# Mutating a nanobody against phosphoribosyl-ATP pyrophosphatase

Target, phosphoribosyl-ATP pyrophosphatase: MTSSSTILQRLTQTIEARKSADPAHSYIAKLLSSNEDKVLKKIAEEAAETIMACKDNDREQIIYETADLWFHCLIMLARHDISPEAILSELERREGVSGIEEKLSRSQNQPEPTKAE

Starting nanobody, numbered sequentially along the chain: EVQLQESGGGLVQAGGSLRLSCAASGRTHHIIFVGWFRQAPGKEREFVAEIDWDDGSTYYADSVKGRFTISRDNAKNTVYLQMNSLKPEDTAVYYCAAVVNFGGVFDYWGQGTQVTVSS

A model of the two together, with the target as the first chain:
Amino acid sequence: MTSSSTILQRLTQTIEARKSADPAHSYIAKLLSSNEDKVLKKIAEEAAETIMACKDNDREQIIYETADLWFHCLIMLARHDISPEAILSELERREGVSGIEEKLSRSQNQPEPTKAE
Amino acid sequence: EVQLQESGGGLVQAGGSLRLSCAASGRTHHIIFVGWFRQAPGKEREFVAEIDWDDGSTYYADSVKGRFTISRDNAKNTVYLQMNSLKPEDTAVYYCAAVVNFGGVFDYWGQGTQVTVSS
């Protein structure tokens, strides 16, 4: 049984395992152990490559560069001990689908708070 | 989607020097590492050296440290292996290889170039 959430789980497990691996033999280990600016620079670069792929209307390149961008974001998250599930939960919160938000849907549109200062 | 072409192999006397080149083409911005491997007849392929495509950091096998230098020319998409103080045991087919994947696997390989060191 394989799904998109399954690949995120496998990538997360791989990234965690590589926190102690030899950086000379693992790109993931290198990104986890180097100065964080290396990962942050890669995120910026992959975002730019994604933009260029879109401007070129190149479907295959859009998929490829977006996957590179997502991967480097997963590394960045791992360096801050944040799981991809935390990101998925935030997206779900913004969609408005949760058992808690069901009960609070009325208050989302009530601009009633009295300002202090 | 990356192609690699080695050149510069040949016959050289022990103590001599030789410089190998590895020209990369195709989607070279996807390259993470470029490395050199060698395989002597009847032996397993062994790691020689690698260079990070972006920051230029290098790693060497113990057997070649101090004798071999890997370097990169950013403008030419070419990686070099400068081999000094060559020994007969350095005789092998030398392969250039590239990593483009998250797992650090060398998936793209050149055809190899023969280096023969005579005594």

The structures and outcomes described here are all model predictions, untested by experiment.

## H to R at position 30, F to Y at position 33

The starting nanobody, the first reference, had no reliable pose, so neither CDR1 residue had known partners. The model rated the mutant about equally likely to bind. Its pose was also uncertain, and the reference stayed.

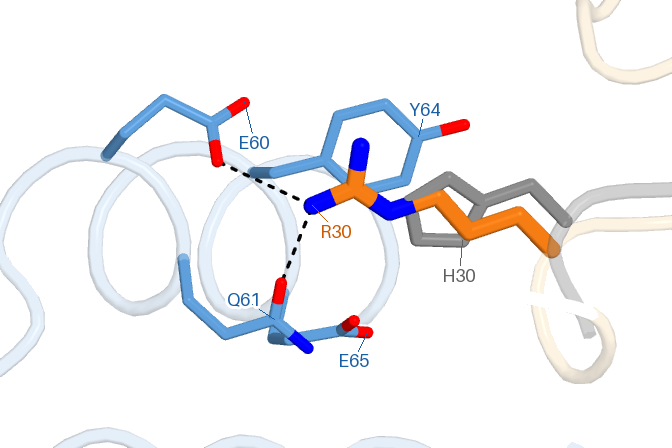
H to R at binder position 30 near target E60, Q61, Y64 and E65, with the old side chain gray, the new orange and the target blue. In every panel, a dashed line is a polar contact in that particular model; the text goes by what most predictions agree on, which may be fewer bonds.

## D to Q at position 55, F to D at 102, G to D at 103

Binder D55 in CDR2 and F102 and G103 in CDR3 likewise had no assignable contacts. By the model, this mutant was less likely to bind, and it was dropped. No dependable pose emerged to explain why.

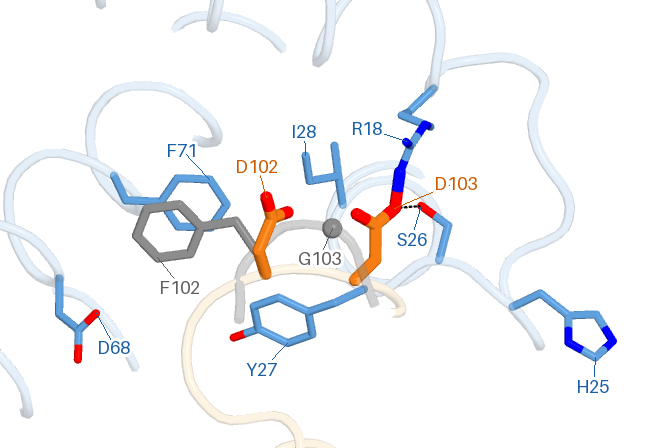
F to D at 102 and G to D at 103, near target R18, I28 and F71.

## D to Y at position 52, G to S at 103

Neither D52 in CDR2 nor G103 had established partners. Binding became more likely, by the model, and this mutant became the reference.

A credible pose now appeared. Binder Y52 packed against target Y27 and K30 and hydrogen-bonded to the backbone of P23, S26 and Y27, while the backbone of binder S103 bonded to target R18. Tyrosine's ring and hydroxyl may have anchored this loop region, though neither mutation was tested alone.

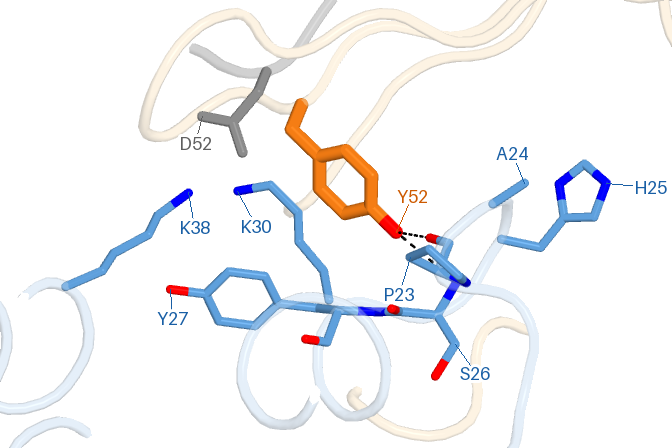
D to Y at 52, beside target P23 through Y27, K30 and K38.

## D to N at position 55, S to D at 103

Binder D55 formed salt bridges with target K30 and K38, and S103 made its backbone bond to target R18. The model judged the mutant far less likely to bind, and it was discarded. The pose became uncertain. Neutral asparagine cannot form salt bridges, which may have mattered, but aspartate at 103 could also be responsible.

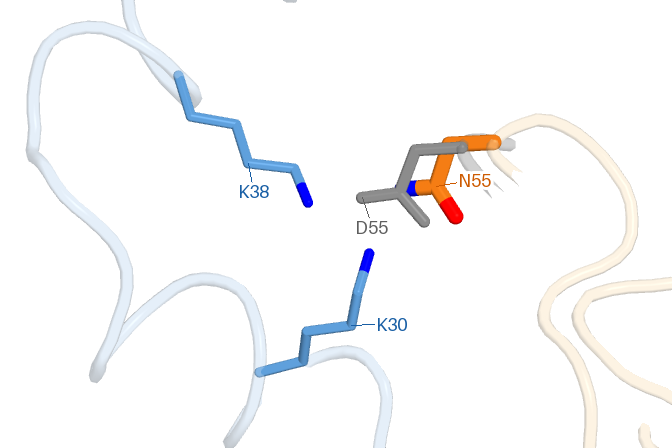
D to N at 55, overlaid on the reference pose near target K30 and K38.

## D to E at position 55, G to R at 104

Binder D55 paired with the two target lysines, while G104 in CDR3 grazed target H25. Predicted binding was much less likely, so the reference stood. No pose could be trusted. Glutamate kept the charge but added length, and arginine probably brought bulk and positive charge close to target R18.

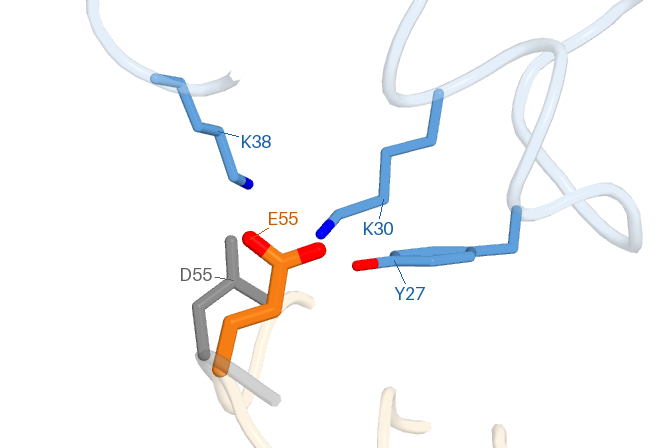
D to E at 55, superimposed on the reference pose with target Y27, K30 and K38.

## Y to K at position 52, F to H at 102

Binder Y52 lay against target Y27 and K30, and F102 against target I28 and F71. This mutant was far less likely to bind, by the model, and was rejected. Its placement was uncertain. Plausibly, lysine was repelled by target K30, and polar histidine suited the hydrophobic patch poorly.

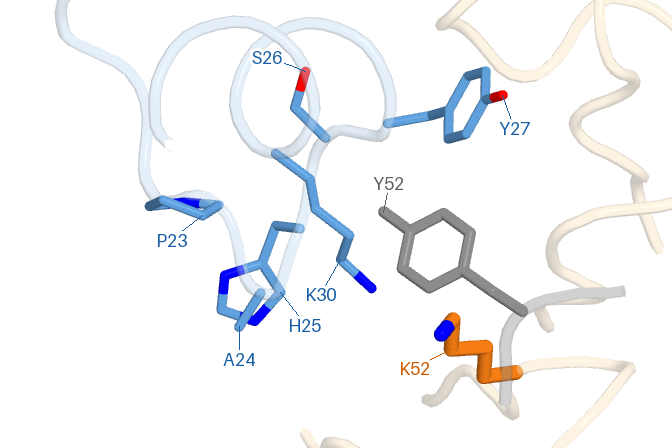
Y to K at 52, with target P23 through Y27 and K30.

## F to Y at position 33, S to Y at 57

Binder F33 rested on target H25, and S57 in CDR2 brushed target K30. The model found binding less likely, and neither mutation was kept. With no reliable pose, the contacts offered no explanation, although serine to tyrosine was the larger change in bulk.

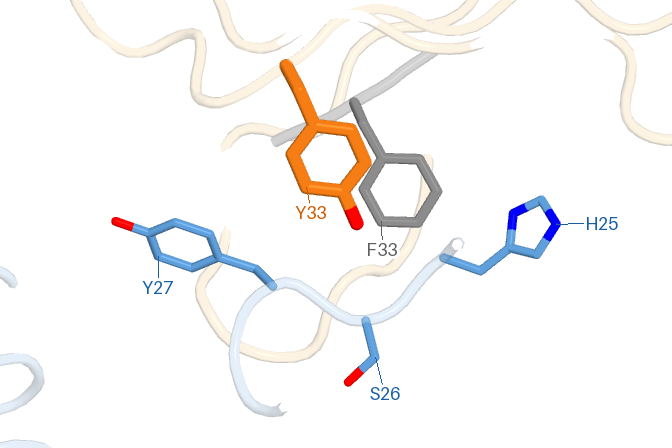
F to Y at 33, beside target H25, S26 and Y27.

## F to Y at position 102, G to D at 104

Binder F102 packed against target I28 and F71, whereas G104 hardly reached target H25. The mutant was more likely to bind, by the model, and became the reference.

Binder Y102 retained the F71 contact and made a backbone hydrogen bond to target R18. Binder D104 formed a salt bridge with R18, packed on target H25 and S26, and hydrogen-bonded to S26. The pair probably helped by adding a complementary charge while preserving an aromatic ring.

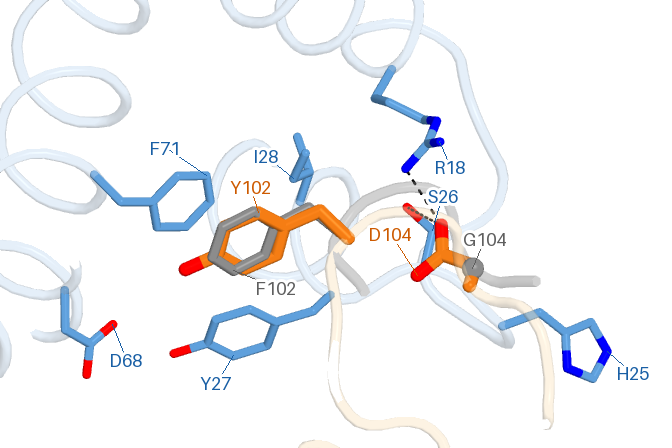
F to Y at 102 and G to D at 104, with target R18, H25, S26, I28 and F71.

## I to Y at position 32, F to Y at 33

In CDR1, I32 touched target Y27 and F33 touched target H25. Together the mutations made binding more likely in the model, and both were carried forward.

Binder Y32 packed on target Y27, D68 and H72 and hydrogen-bonded to D68. Binder Y33 packed on target H25 and Y27 and bonded to the H25 backbone. Elsewhere, binder R27 traded target E60 for D58 and Q61, and binder Y52 lost some contacts. Both tyrosines appeared to add polar anchoring to their packing, though Y33 had brought no gain in earlier pairings.

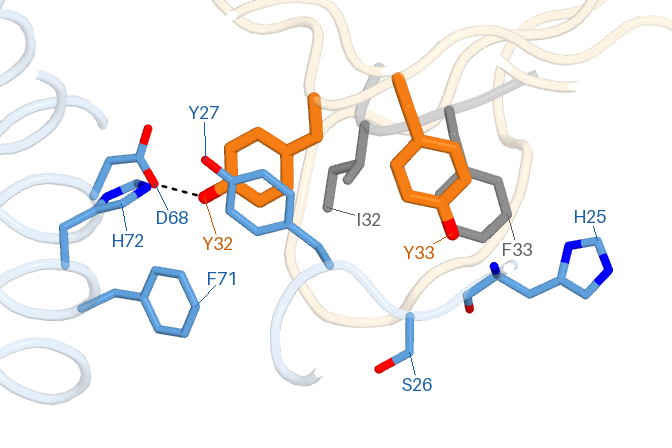
I to Y at 32 and F to Y at 33, with target H25, Y27, D68 and H72.

## Y to D at position 52, V to T at 100

Binder Y52 bonded to the backbone of target P23 and S26 and packed on Y27 and K30. In CDR3, V100 made a backbone hydrogen bond to target Y64. The model rated this mutant far less likely to bind, and it was set aside.

Binder D52 gained salt bridges with target K30 and K38, but T100 only skimmed Y64, and binder H30, Y32 and Y33 each lost a contact. The new charge pairs apparently did not offset this wider loosening.

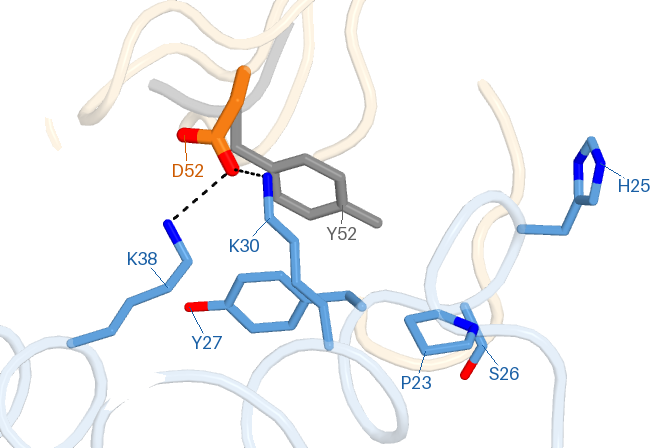
Y to D at 52, with target Y27, K30 and K38.

## H to R at position 30, V to T at 100

Binder H30 hydrogen-bonded to target Q61 and E65 and packed on Y64, the backbone partner of binder V100. Binding was less likely, by the model, so the reference remained.

Binder R30 kept the packing and formed a salt bridge with E65, but lost Q61. Binder T100 kept its backbone bond. These contacts did not clearly explain the decline, though threonine at 100 had now featured in two setbacks.

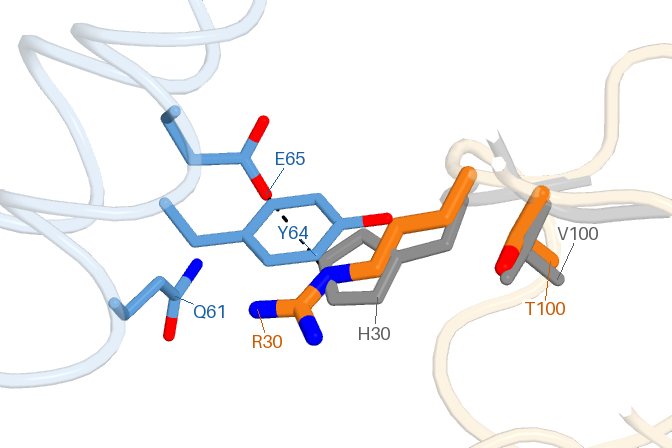
H to R at 30 and V to T at 100, near target Q61, Y64 and E65.

## Y to W at position 33, D to K at 55, Y to F at 102

Binder Y33 engaged target H25 and Y27, D55 paired with target K30 and K38, and Y102 packed on target L11, I28 and F71. The model made this combination far less likely to bind, and it was dropped.

The pose lost its certainty. Placing lysine beside two target lysines was a plausible cause, as was the bulkier tryptophan. Phenylalanine at 102 had supported a pose before.

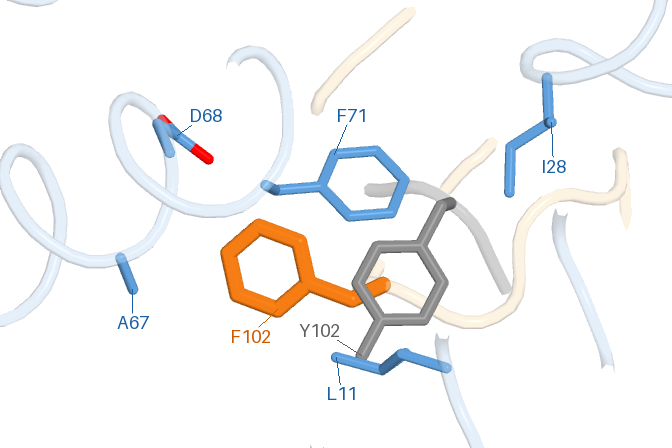
Y to F at 102, with target L11, I28 and F71.

## Y to I at position 33, Y to N at 52, Y to V at 102

These binder tyrosines covered target H25 and Y27, Y27 and K30, and the L11, I28 and F71 patch, respectively. By the model, binding became much less likely, and the reference was retained.

Binder I33 lost H25, N52 made only glancing contacts, and V102 lost I28. Binder D104 gained contacts, but binder R27 and H29 lost some. The smaller side chains probably covered the target too thinly.

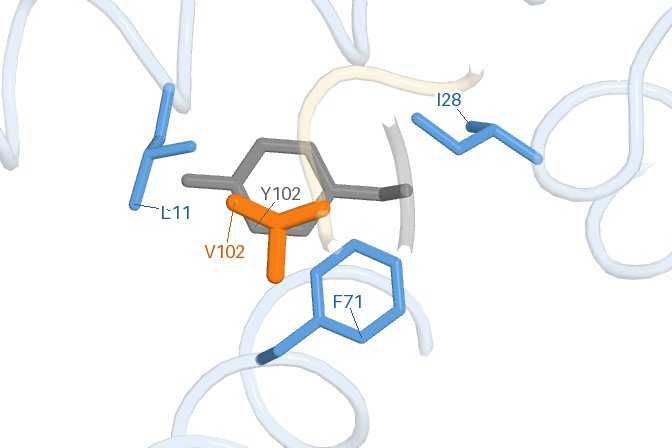
Y to V at 102, facing target L11, I28 and F71.

## E to D at position 50, Y to D at 102

Binder E50 in CDR2 packed on target H25 and hydrogen-bonded to its side chain and backbone, while Y102 occupied the hydrophobic patch. The mutant was judged far less likely to bind by the model and was discarded. No convincing pose remained. The shorter acid may have fallen short of H25, and burying a charge at 102 was probably costly.

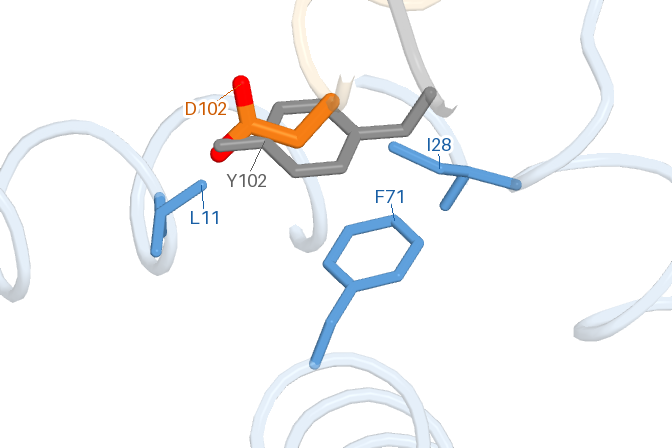
Y to D at 102, beside target L11, I28 and F71.

## Y to H at position 52, D to N at 104

Binder Y52 held the target loop at P23 and S26. Binder D104 paired with target R18, packed on H25 and S26, and bonded to the Y27 backbone. Modelled binding was far less likely, leaving the reference unchanged. The pose was unresolved. Asparagine could not preserve the salt bridge, and histidine may have lacked tyrosine's reach.

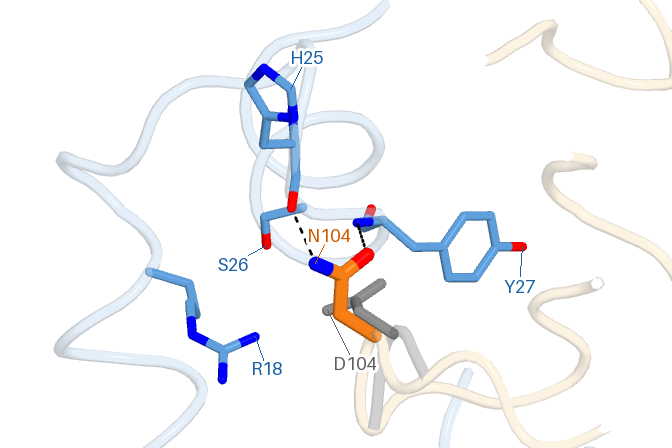
D to N at 104, with target R18, H25, S26 and Y27.

## H to F at position 29, Y to F at 102, D to Y at 104

Binder H29 in CDR1 packed on target E49 and hydrogen-bonded to E65. Binder Y102 sat on the hydrophobic patch, and D104 paired with target R18. The model considered the mutant far less likely to bind, and it was rejected. It had no secure pose, perhaps because phenylalanine at 29 could not hydrogen-bond and tyrosine at 104 lacked the negative charge.

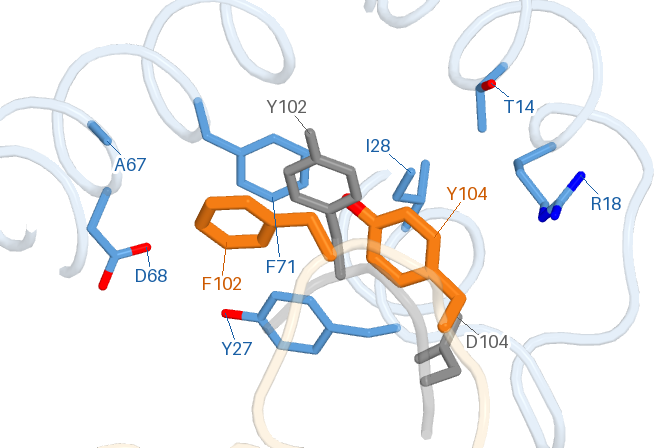
D to Y at 104 and Y to F at 102, with target R18, Y27, I28 and F71.

## H to R at position 30, Y to D at 52, D to P at 55

Binder H30 contacted target Q61, Y64 and E65, Y52 lay against the target loop, and D55 paired with target K30 and K38. This mutant was more likely to bind, by the model, and became the reference.

Binder R30 formed a salt bridge with target E65, and D52 took over both lysines while P55 only brushed K38. Target K30 also gained a salt bridge from binder E50 and packing from Y33, but lost its bond to S57.

Both R30 and D52 had fared poorly alongside T100, with D55 still present. Keeping V100, relieving crowded negative charge or stiffening CDR2 with proline could each explain the difference.

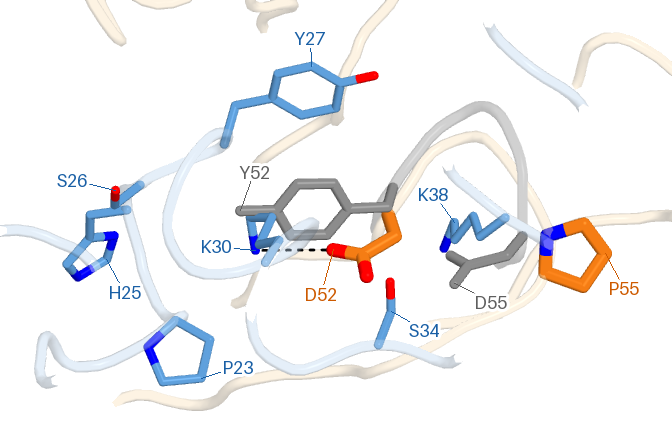
Y to D at 52 and D to P at 55, with target Y27, K30, S34 and K38.

## P to S at position 55, Y to D at 59

Binder P55 lightly touched target K38, and Y59 in CDR2 packed on target P23 and A24. Binding was far less likely according to the model, so the reference held. The pose became doubtful. Aspartate probably made a poor cover for these nonpolar residues, and serine may have loosened CDR2.

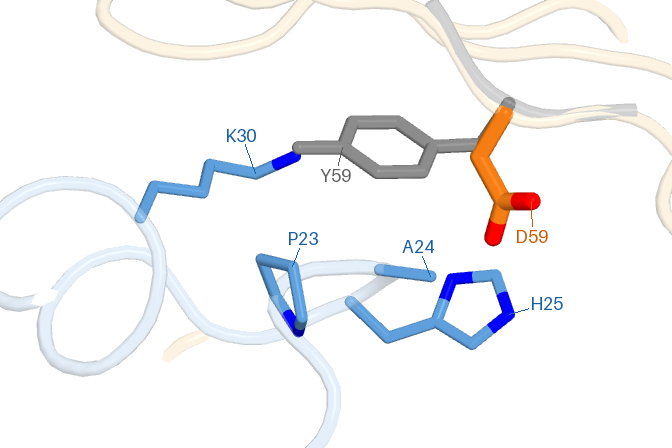
Y to D at 59, laid onto the reference pose with target P23, A24, H25 and K30.

## Y to L at position 32, Y to K at 102

Binder Y32 packed on target Y27, D68 and H72 and bonded to D68, while Y102 covered target L11, I28 and F71. The model rated the mutant much less likely to bind, and it was not kept. No reliable pose survived. Leucine could not supply the bond to D68, and lysine probably suited the hydrophobic patch poorly.

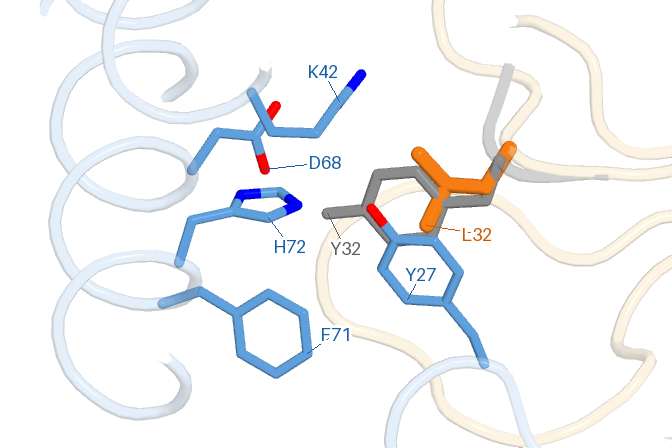
Y to L at 32, with target Y27, D68 and H72.

## The best design and what the target favors

The best design was the reference carrying R30, Y32, Y33, P55, Y102, S103 and D104, with position 52 back at its original aspartate. It had a confident pose and, by the model, was far more likely to bind than the start.

Final nanobody: EVQLQESGGGLVQAGGSLRLSCAASGRTHRIYYVGWFRQAPGKEREFVAEIDWDPGSTYYADSVKGRFTISRDNAKNTVYLQMNSLKPEDTAVYYCAAVVNYSDVFDYWGQGTQVTVSS

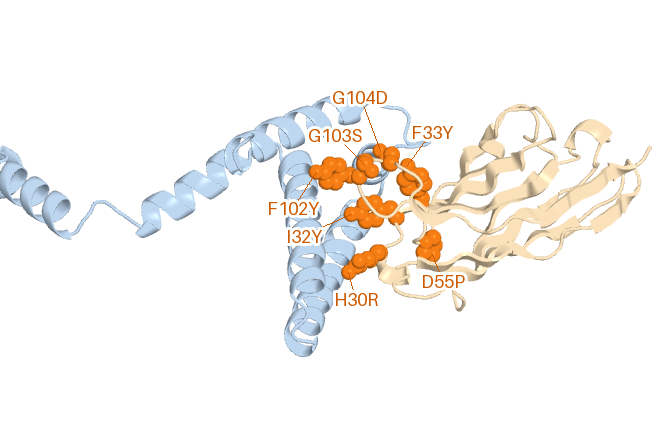
The final complex, with the target pale blue, the binder pale orange and side chains differing from the start as orange spheres.

The predictions favored aromatic residues at the core of the interface: binder Y32 against target Y27, D68 and H72, Y33 against H25 and Y27, Y59 over P23 and A24, and Y102 on L11, I28 and F71. Framework F47 also packed on target H25.

Around these, they favored complementary charges. Binder E50 and D52 met target K30, D52 also reached K38, and D104 paired with R18. On the acidic side, binder R27 and R30 paired with target D58 and E65, respectively, and binder H29 hydrogen-bonded to target E49 and E65. Binder V100 made a backbone bond to target Y64.

The predictions argued against small or charged residues at 102, positive charge facing the target lysines, losing the acid at 104, and threonine at 100. Because mutations always came in groups, these are patterns across mutants, and the results at position 52 suggested that a residue's value depends on the changes accompanying it.